The target is a PadR-family transcriptional regulator from Bacillota: MSTSQMLKGILEGCLLAIISEGEIYGYEMSEKLAKYGFTMASEGSIYPLLIRMQKEGLITSVMKESPSGPKRKYYTLTEKGEEVT

The starting binder is an antibody Fv: VH: QVQLQQSGPRLVRPSQTLSLTCAISGDSISSRTVAWSWIRQSPSRGLEWLGRTDVGRSGRNDYAVSVKSRITVNPDTSRNQFTLQLNSVTPEDTALYYCARIGWGDTEDGLPFLDYWGQGTLVTVSS VL: QSALTQPASVSGSPGQSITISCTGTSSDDDDDLFVNWYQQHPDKAPKVLLYETSKRPSGVSSRFSGSKSGNTASLTISGLQAEDQADYHCSSYDLFGQLVFGGGTKLTVL

The site centers on target Glu43, Gly44, Tyr47 and Pro48. VH loops also reach Gly26, Tyr27 and the stretch from Met63 to Arg72, while VL extends to the N-terminal helix. Binder residues always carry a VH or VL prefix, and numbering runs sequentially along each chain.

The structures are computed, and each outcome comes from a model's assessment of the interface, with nothing measured at the bench. Every variant is compared with the baseline, the best design so far.

## VL Tyr93→His

VL Tyr93 rests against target Gly44. What does a smaller ring do here? Predicted affinity stays about the same. Histidine keeps the Gly44 contact, while nearby Glu43 trades VH Trp104 and VH Pro112 for a salt bridge with VH Arg57.

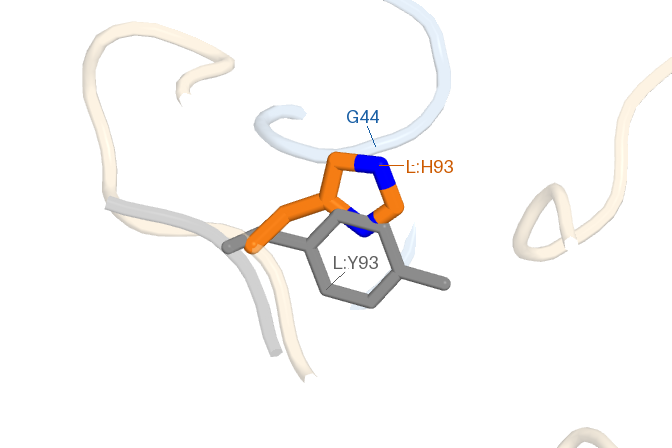
VL Tyr93→His beside Gly44, with the old side chain gray, the new one orange and target residues blue. These views use one predicted model apiece and draw its polar contacts as dashes; only those that persist from model to model count as bonds in the text.

## VL Gly97→Met

How does methionine fare in place of VL Gly97, which grazes target Ser42, Gly44 and Ser45? It is predicted to weaken binding sharply. The model cannot place the complex reliably, so any explanation is tentative, but there may be no room for a long side chain.

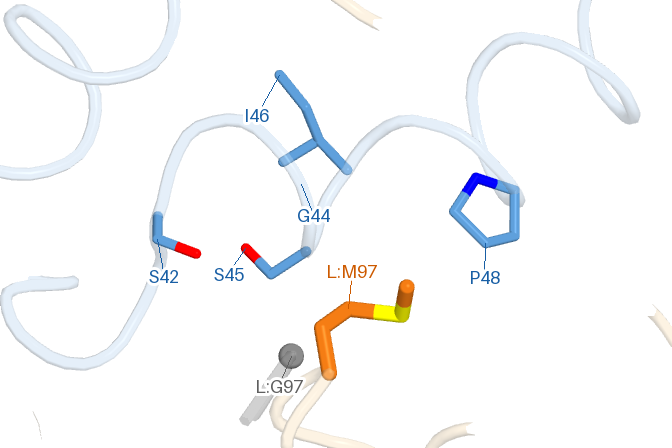
VL Gly97→Met with target Ser42, Gly44, Ser45, Ile46 and Pro48.

## VH Asp106→Glu

VH Asp106 only brushes target Pro70 and Lys71. Does a longer acid matter? By the model, hardly at all. Glutamate keeps the same charge and the same marginal contact.

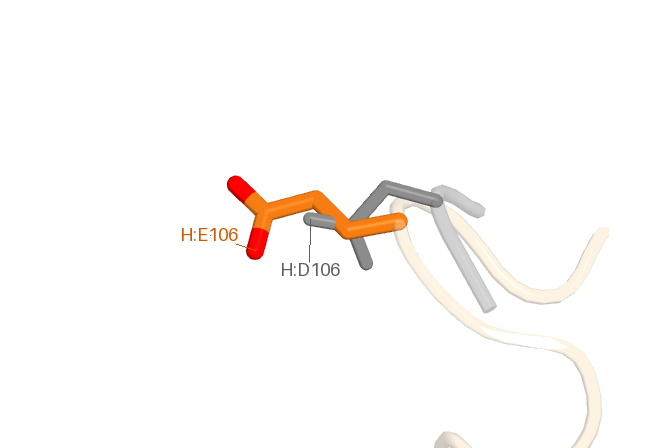
VH Asp106→Glu, with no target residue near enough to draw.

## VH Ser58→Ile

What happens when isoleucine replaces VH Ser58, which makes a backbone hydrogen bond to target Tyr27? Computed binding is essentially unchanged. Isoleucine finds no lasting contact, suggesting that this bond contributes little.

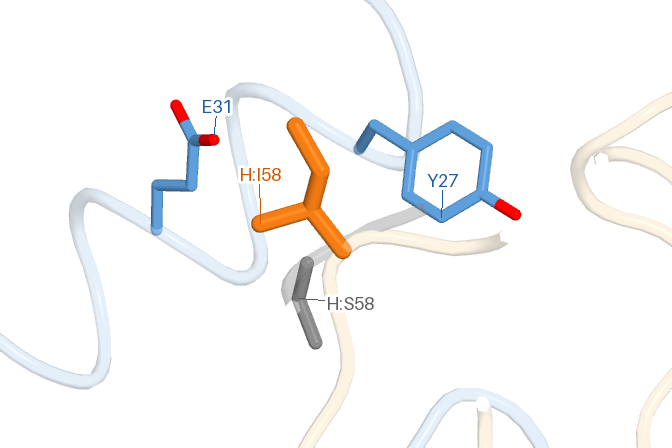
VH Ser58→Ile near target Tyr27 and Glu31.

## VL Asp31→Glu

VL Asp31 has no consistent partner on the target. What does extra reach bring? The variant ties with the baseline in silico. Glutamate remains unengaged, although contacts reshuffle around Glu43.

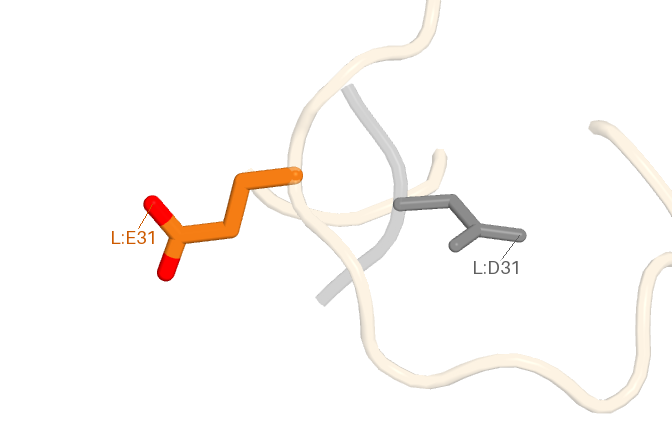
VL Asp31→Glu, with the old binder overlaid on the new pose and no target residue in range.

## VH Gly110→Ala

VH Gly110 skims target Glu43 and Tyr47. What is the effect of adding a methyl group? Predicted affinity holds level. Alanine only skims Tyr47, and the contacts gained and lost elsewhere may offset each other.

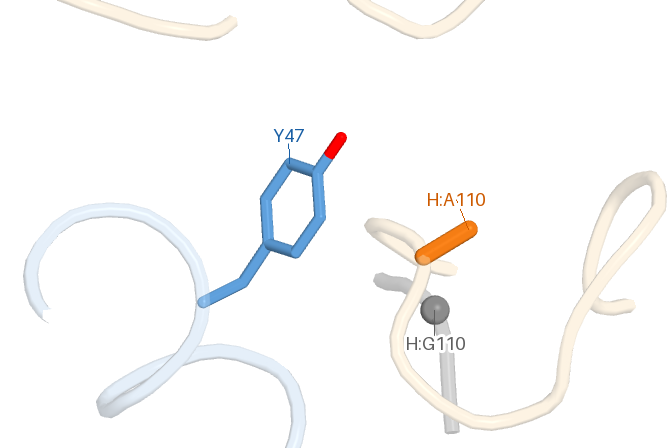
VH Gly110→Ala beside target Tyr47.

## VH Thr107→Glu

How does an acid compare with VH Thr107, which leans on target Met63? The mutation is computed to be neutral. Glutamate keeps Met63 and adds a salt bridge to Lys73. However, VH Glu108 loses its hydrogen bond to Ser66 and VL Asp32 its bridge to Lys55, perhaps canceling the gain.

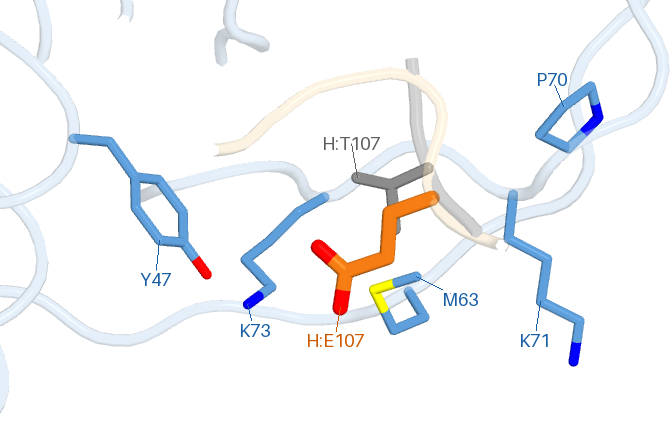
VH Thr107→Glu with target Tyr47, Met63, Pro70, Lys71 and Lys73.

## VH Asp109→Tyr

VH Asp109 sits against target Gly26 and hydrogen-bonds to its backbone. What does an aromatic ring do there? The variant is far less likely to bind, by the model, and no dependable pose emerges. A short carboxylate is well suited to accepting a backbone hydrogen bond, and tyrosine probably cannot reproduce that close fit.

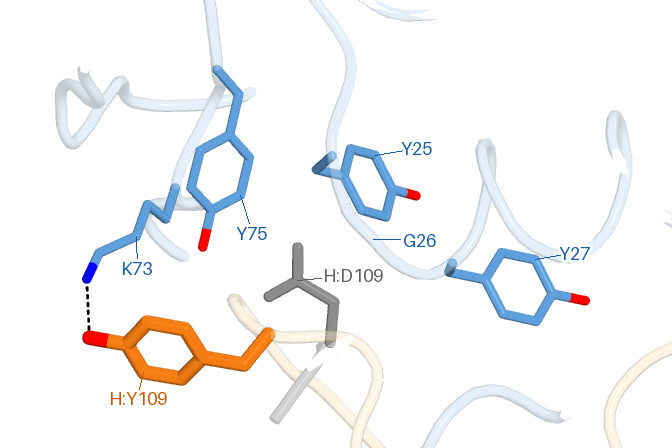
VH Asp109→Tyr among target Tyr25, Gly26, Tyr27, Lys73 and Tyr75.

## VL Leu95→Ile

VL Leu95 contacts Ser4 and Leu7 on the target's first helix. Does moving its branch point matter? Predicted binding barely moves. Isoleucine touches the helix only lightly, so snug packing here appears optional.

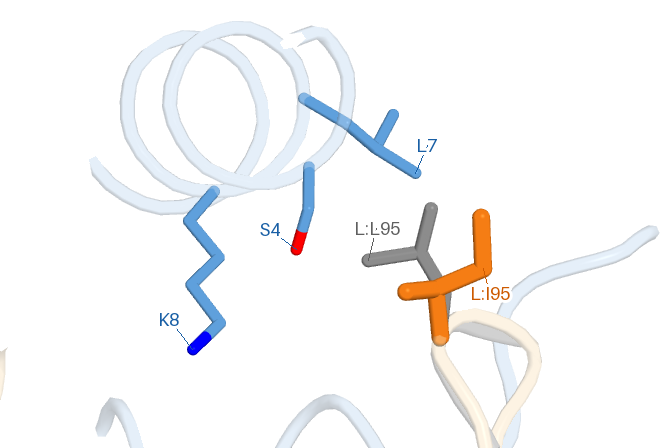
VL Leu95→Ile facing target Ser4, Leu7 and Lys8.

## VL Phe96→Ile

VL Phe96 lies against target Met40 and makes a backbone hydrogen bond to Ser42. What follows from swapping its ring for a branched chain? The two designs perform alike in silico. The Met40 contact goes, while the hydrogen bond, which needs no particular side chain, survives.

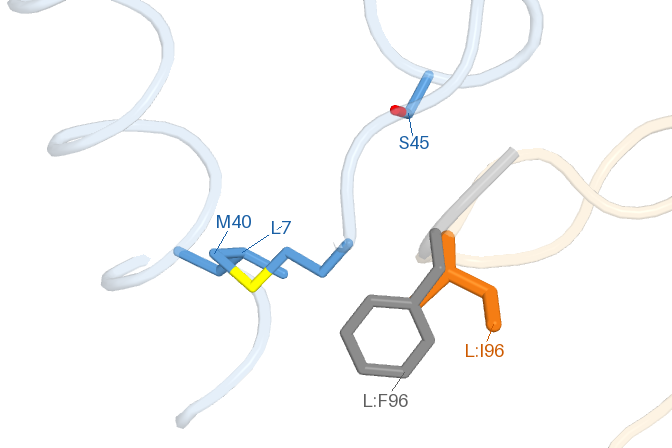
VL Phe96→Ile with target Leu7, Met40 and Ser45.

## VL Asp28→Lys

The baseline is still the starting design, in which VL Asp28 touches target Gln5. What does reversing its charge do? It is predicted to strengthen binding, and this variant becomes the baseline. The contacts do not explain why: lysine has no stable partner, and VL Asp32 loses its salt bridge to Lys55. One possibility is reduced repulsion within this aspartate-rich loop.

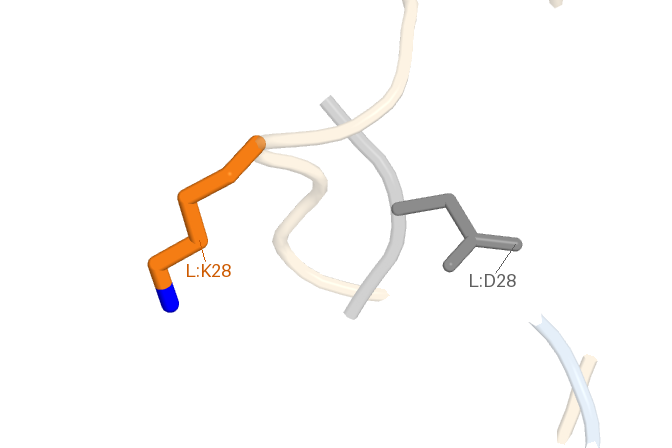
VL Asp28→Lys, with the old binder superimposed on the new pose and no target residue close enough to show.

## VL Leu95→Pro

VL Leu95 now touches target Ser4, Leu7 and Lys8. How does a rigid proline compare? Predicted affinity is much the same. Proline keeps only Lys8, and VL Phe96 leaves Met40. New salt bridges from VL Asp31 to Arg52 and from VL Asp32 to Lys55 may compensate.

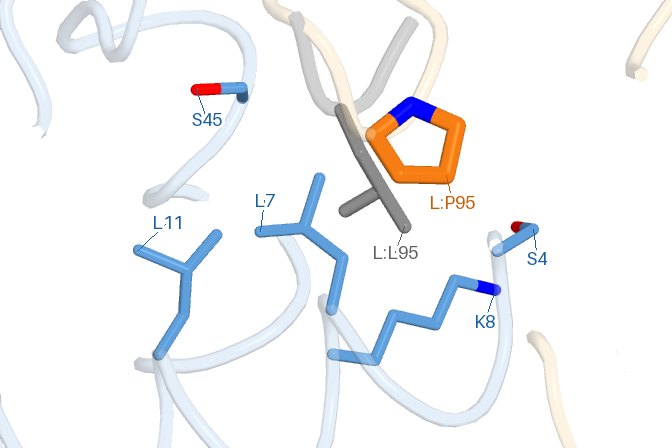
VL Leu95→Pro with target Ser4, Leu7, Lys8, Leu11 and Ser45.

## VH Glu108→Arg

VH Glu108 hydrogen-bonds to target Ser66 and Ser68, pairs backbones with Lys71, and nestles against Pro70 and Arg72, forming a salt bridge with the latter. What if it becomes positive? The mutation is computed to be strongly unfavorable. Arginine still touches Arg72, but now sets like charges together, and the position's hydrogen bonds vanish. Repulsion and the lost network probably both contribute.

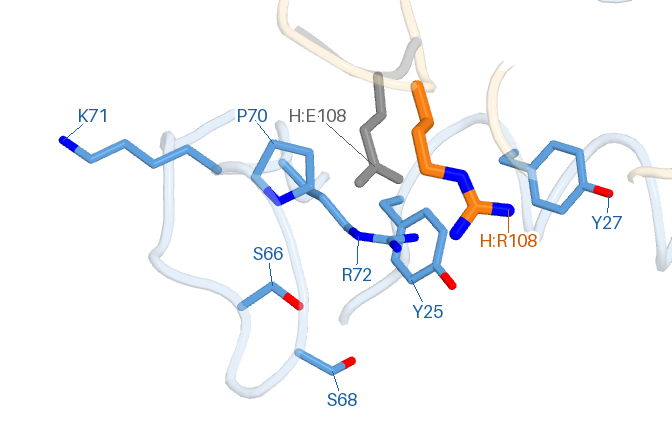
VH Glu108→Arg with target Ser66, Ser68, Pro70, Lys71 and Arg72.

## VL Tyr93→Gly

What happens if VL Tyr93, still resting on target Gly44, loses its whole side chain? Predicted affinity is lower. Glycine makes no sustained contact, and VH Trp104, VH Leu111 and VL Leu95 each lose some packing. Since histidine is tolerated, the position seems to need a ring or similar bulk to cover Gly44 and support its neighbors.

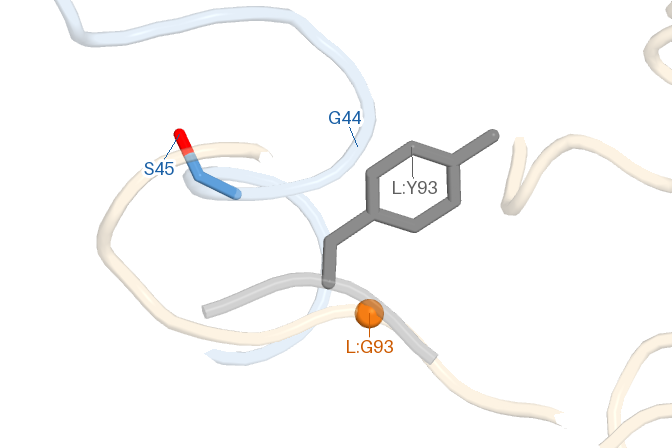
VL Tyr93→Gly beside target Gly44 and Ser45.

## VH Leu111→Ile

VH Leu111 covers target Gly44 and Tyr47. Does its isomer behave differently? By the model, it is about equally likely to bind. Isoleucine keeps both contacts and adds Pro48, but rearranging the same bulk apparently offers little.

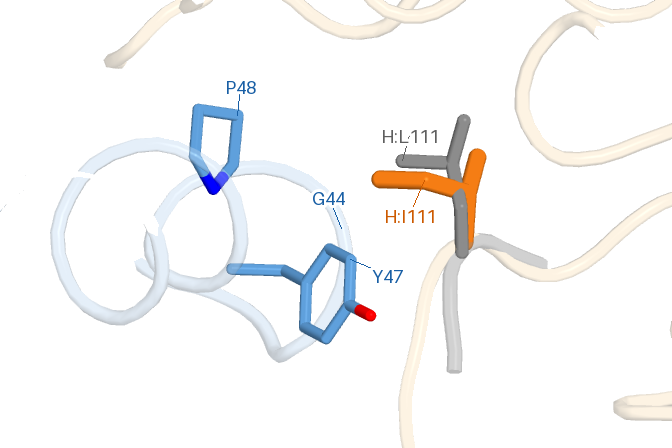
VH Leu111→Ile against target Gly44, Tyr47 and Pro48.

## VL Phe34→Leu

VL Phe34 meets target Tyr47, Pro48 and Ile51. How does a smaller hydrophobic residue do? It outperforms the baseline in silico and is carried forward alongside VL Lys28. Leucine keeps Tyr47 and Pro48 but gives up Ile51. Meanwhile, VH Leu111 shifts from Tyr47 to Pro48, and VH Arg57 gains a backbone hydrogen bond to Tyr27. Less bulk may let the two chains settle more comfortably onto the helix.

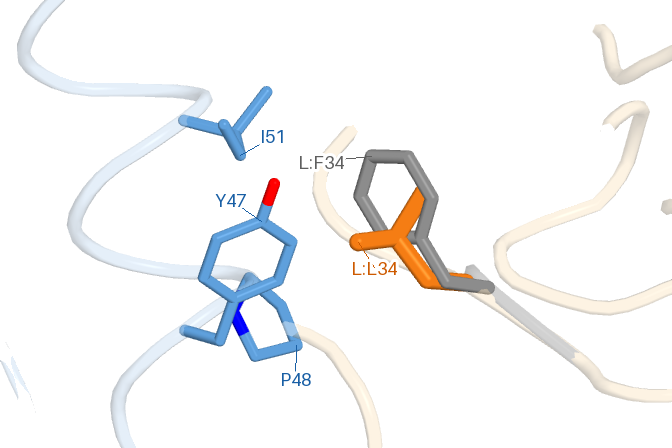
VL Phe34→Leu with target Tyr47, Pro48 and Ile51.

## VH Leu111→Tyr

In this baseline, VH Leu111 touches target Gly44 and Pro48. What does tyrosine make of that spot? Predicted affinity is higher, and the mutation is kept. Tyrosine spans Gly44, Tyr47 and Pro48, and the gain comes despite VH Arg32 approaching the like-charged Arg72. Isoleucine reaches the same residues without benefit, so the broad, flat ring may be what matters, although the two are tested on different baselines.

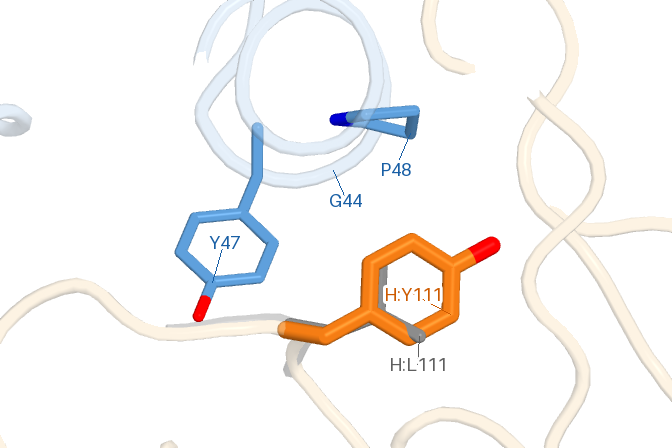
VH Leu111→Tyr against target Gly44, Tyr47 and Pro48.

## The resulting design

The best design combines VL Asp28→Lys / VL Phe34→Leu / VH Leu111→Tyr: VH: QVQLQQSGPRLVRPSQTLSLTCAISGDSISSRTVAWSWIRQSPSRGLEWLGRTDVGRSGRNDYAVSVKSRITVNPDTSRNQFTLQLNSVTPEDTALYYCARIGWGDTEDGYPFLDYWGQGTLVTVSS VL: QSALTQPASVSGSPGQSITISCTGTSSKDDDDLLVNWYQQHPDKAPKVLLYETSKRPSGVSSRFSGSKSGNTASLTISGLQAEDQADYHCSSYDLFGQLVFGGGTKLTVL

It is predicted to bind far better than the start, with moderate confidence in the modelled interface.

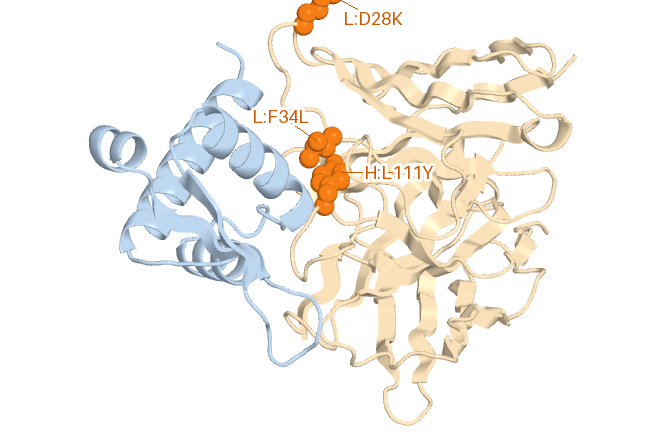
The final complex, with the target pale blue, the binder pale orange and the mutated side chains as orange spheres.

## What this target wants

The predictions favor two acidic anchors in the third VH loop: VH Glu108 facing target Ser66, Ser68 and Arg72, and a compact VH Asp109 at the Gly26 backbone. Over Gly44, Tyr47 and Pro48 they favor well-fitted packing, with tyrosine at VH 111, leucine at VL 34 and a ring at VL 93. Lysine is preferred to aspartate at VL 28, though no direct contact accounts for it.

VL 95, VL 96, VH 58, VH 106 and VH 107 tolerate the substitutions tried, and an added salt bridge does not guarantee a predicted gain. The changes to avoid, by the model, are a positive charge at VH 108, a bulky ring at VH 109, a long side chain in place of VL Gly97, and removal of the side chain at VL 93.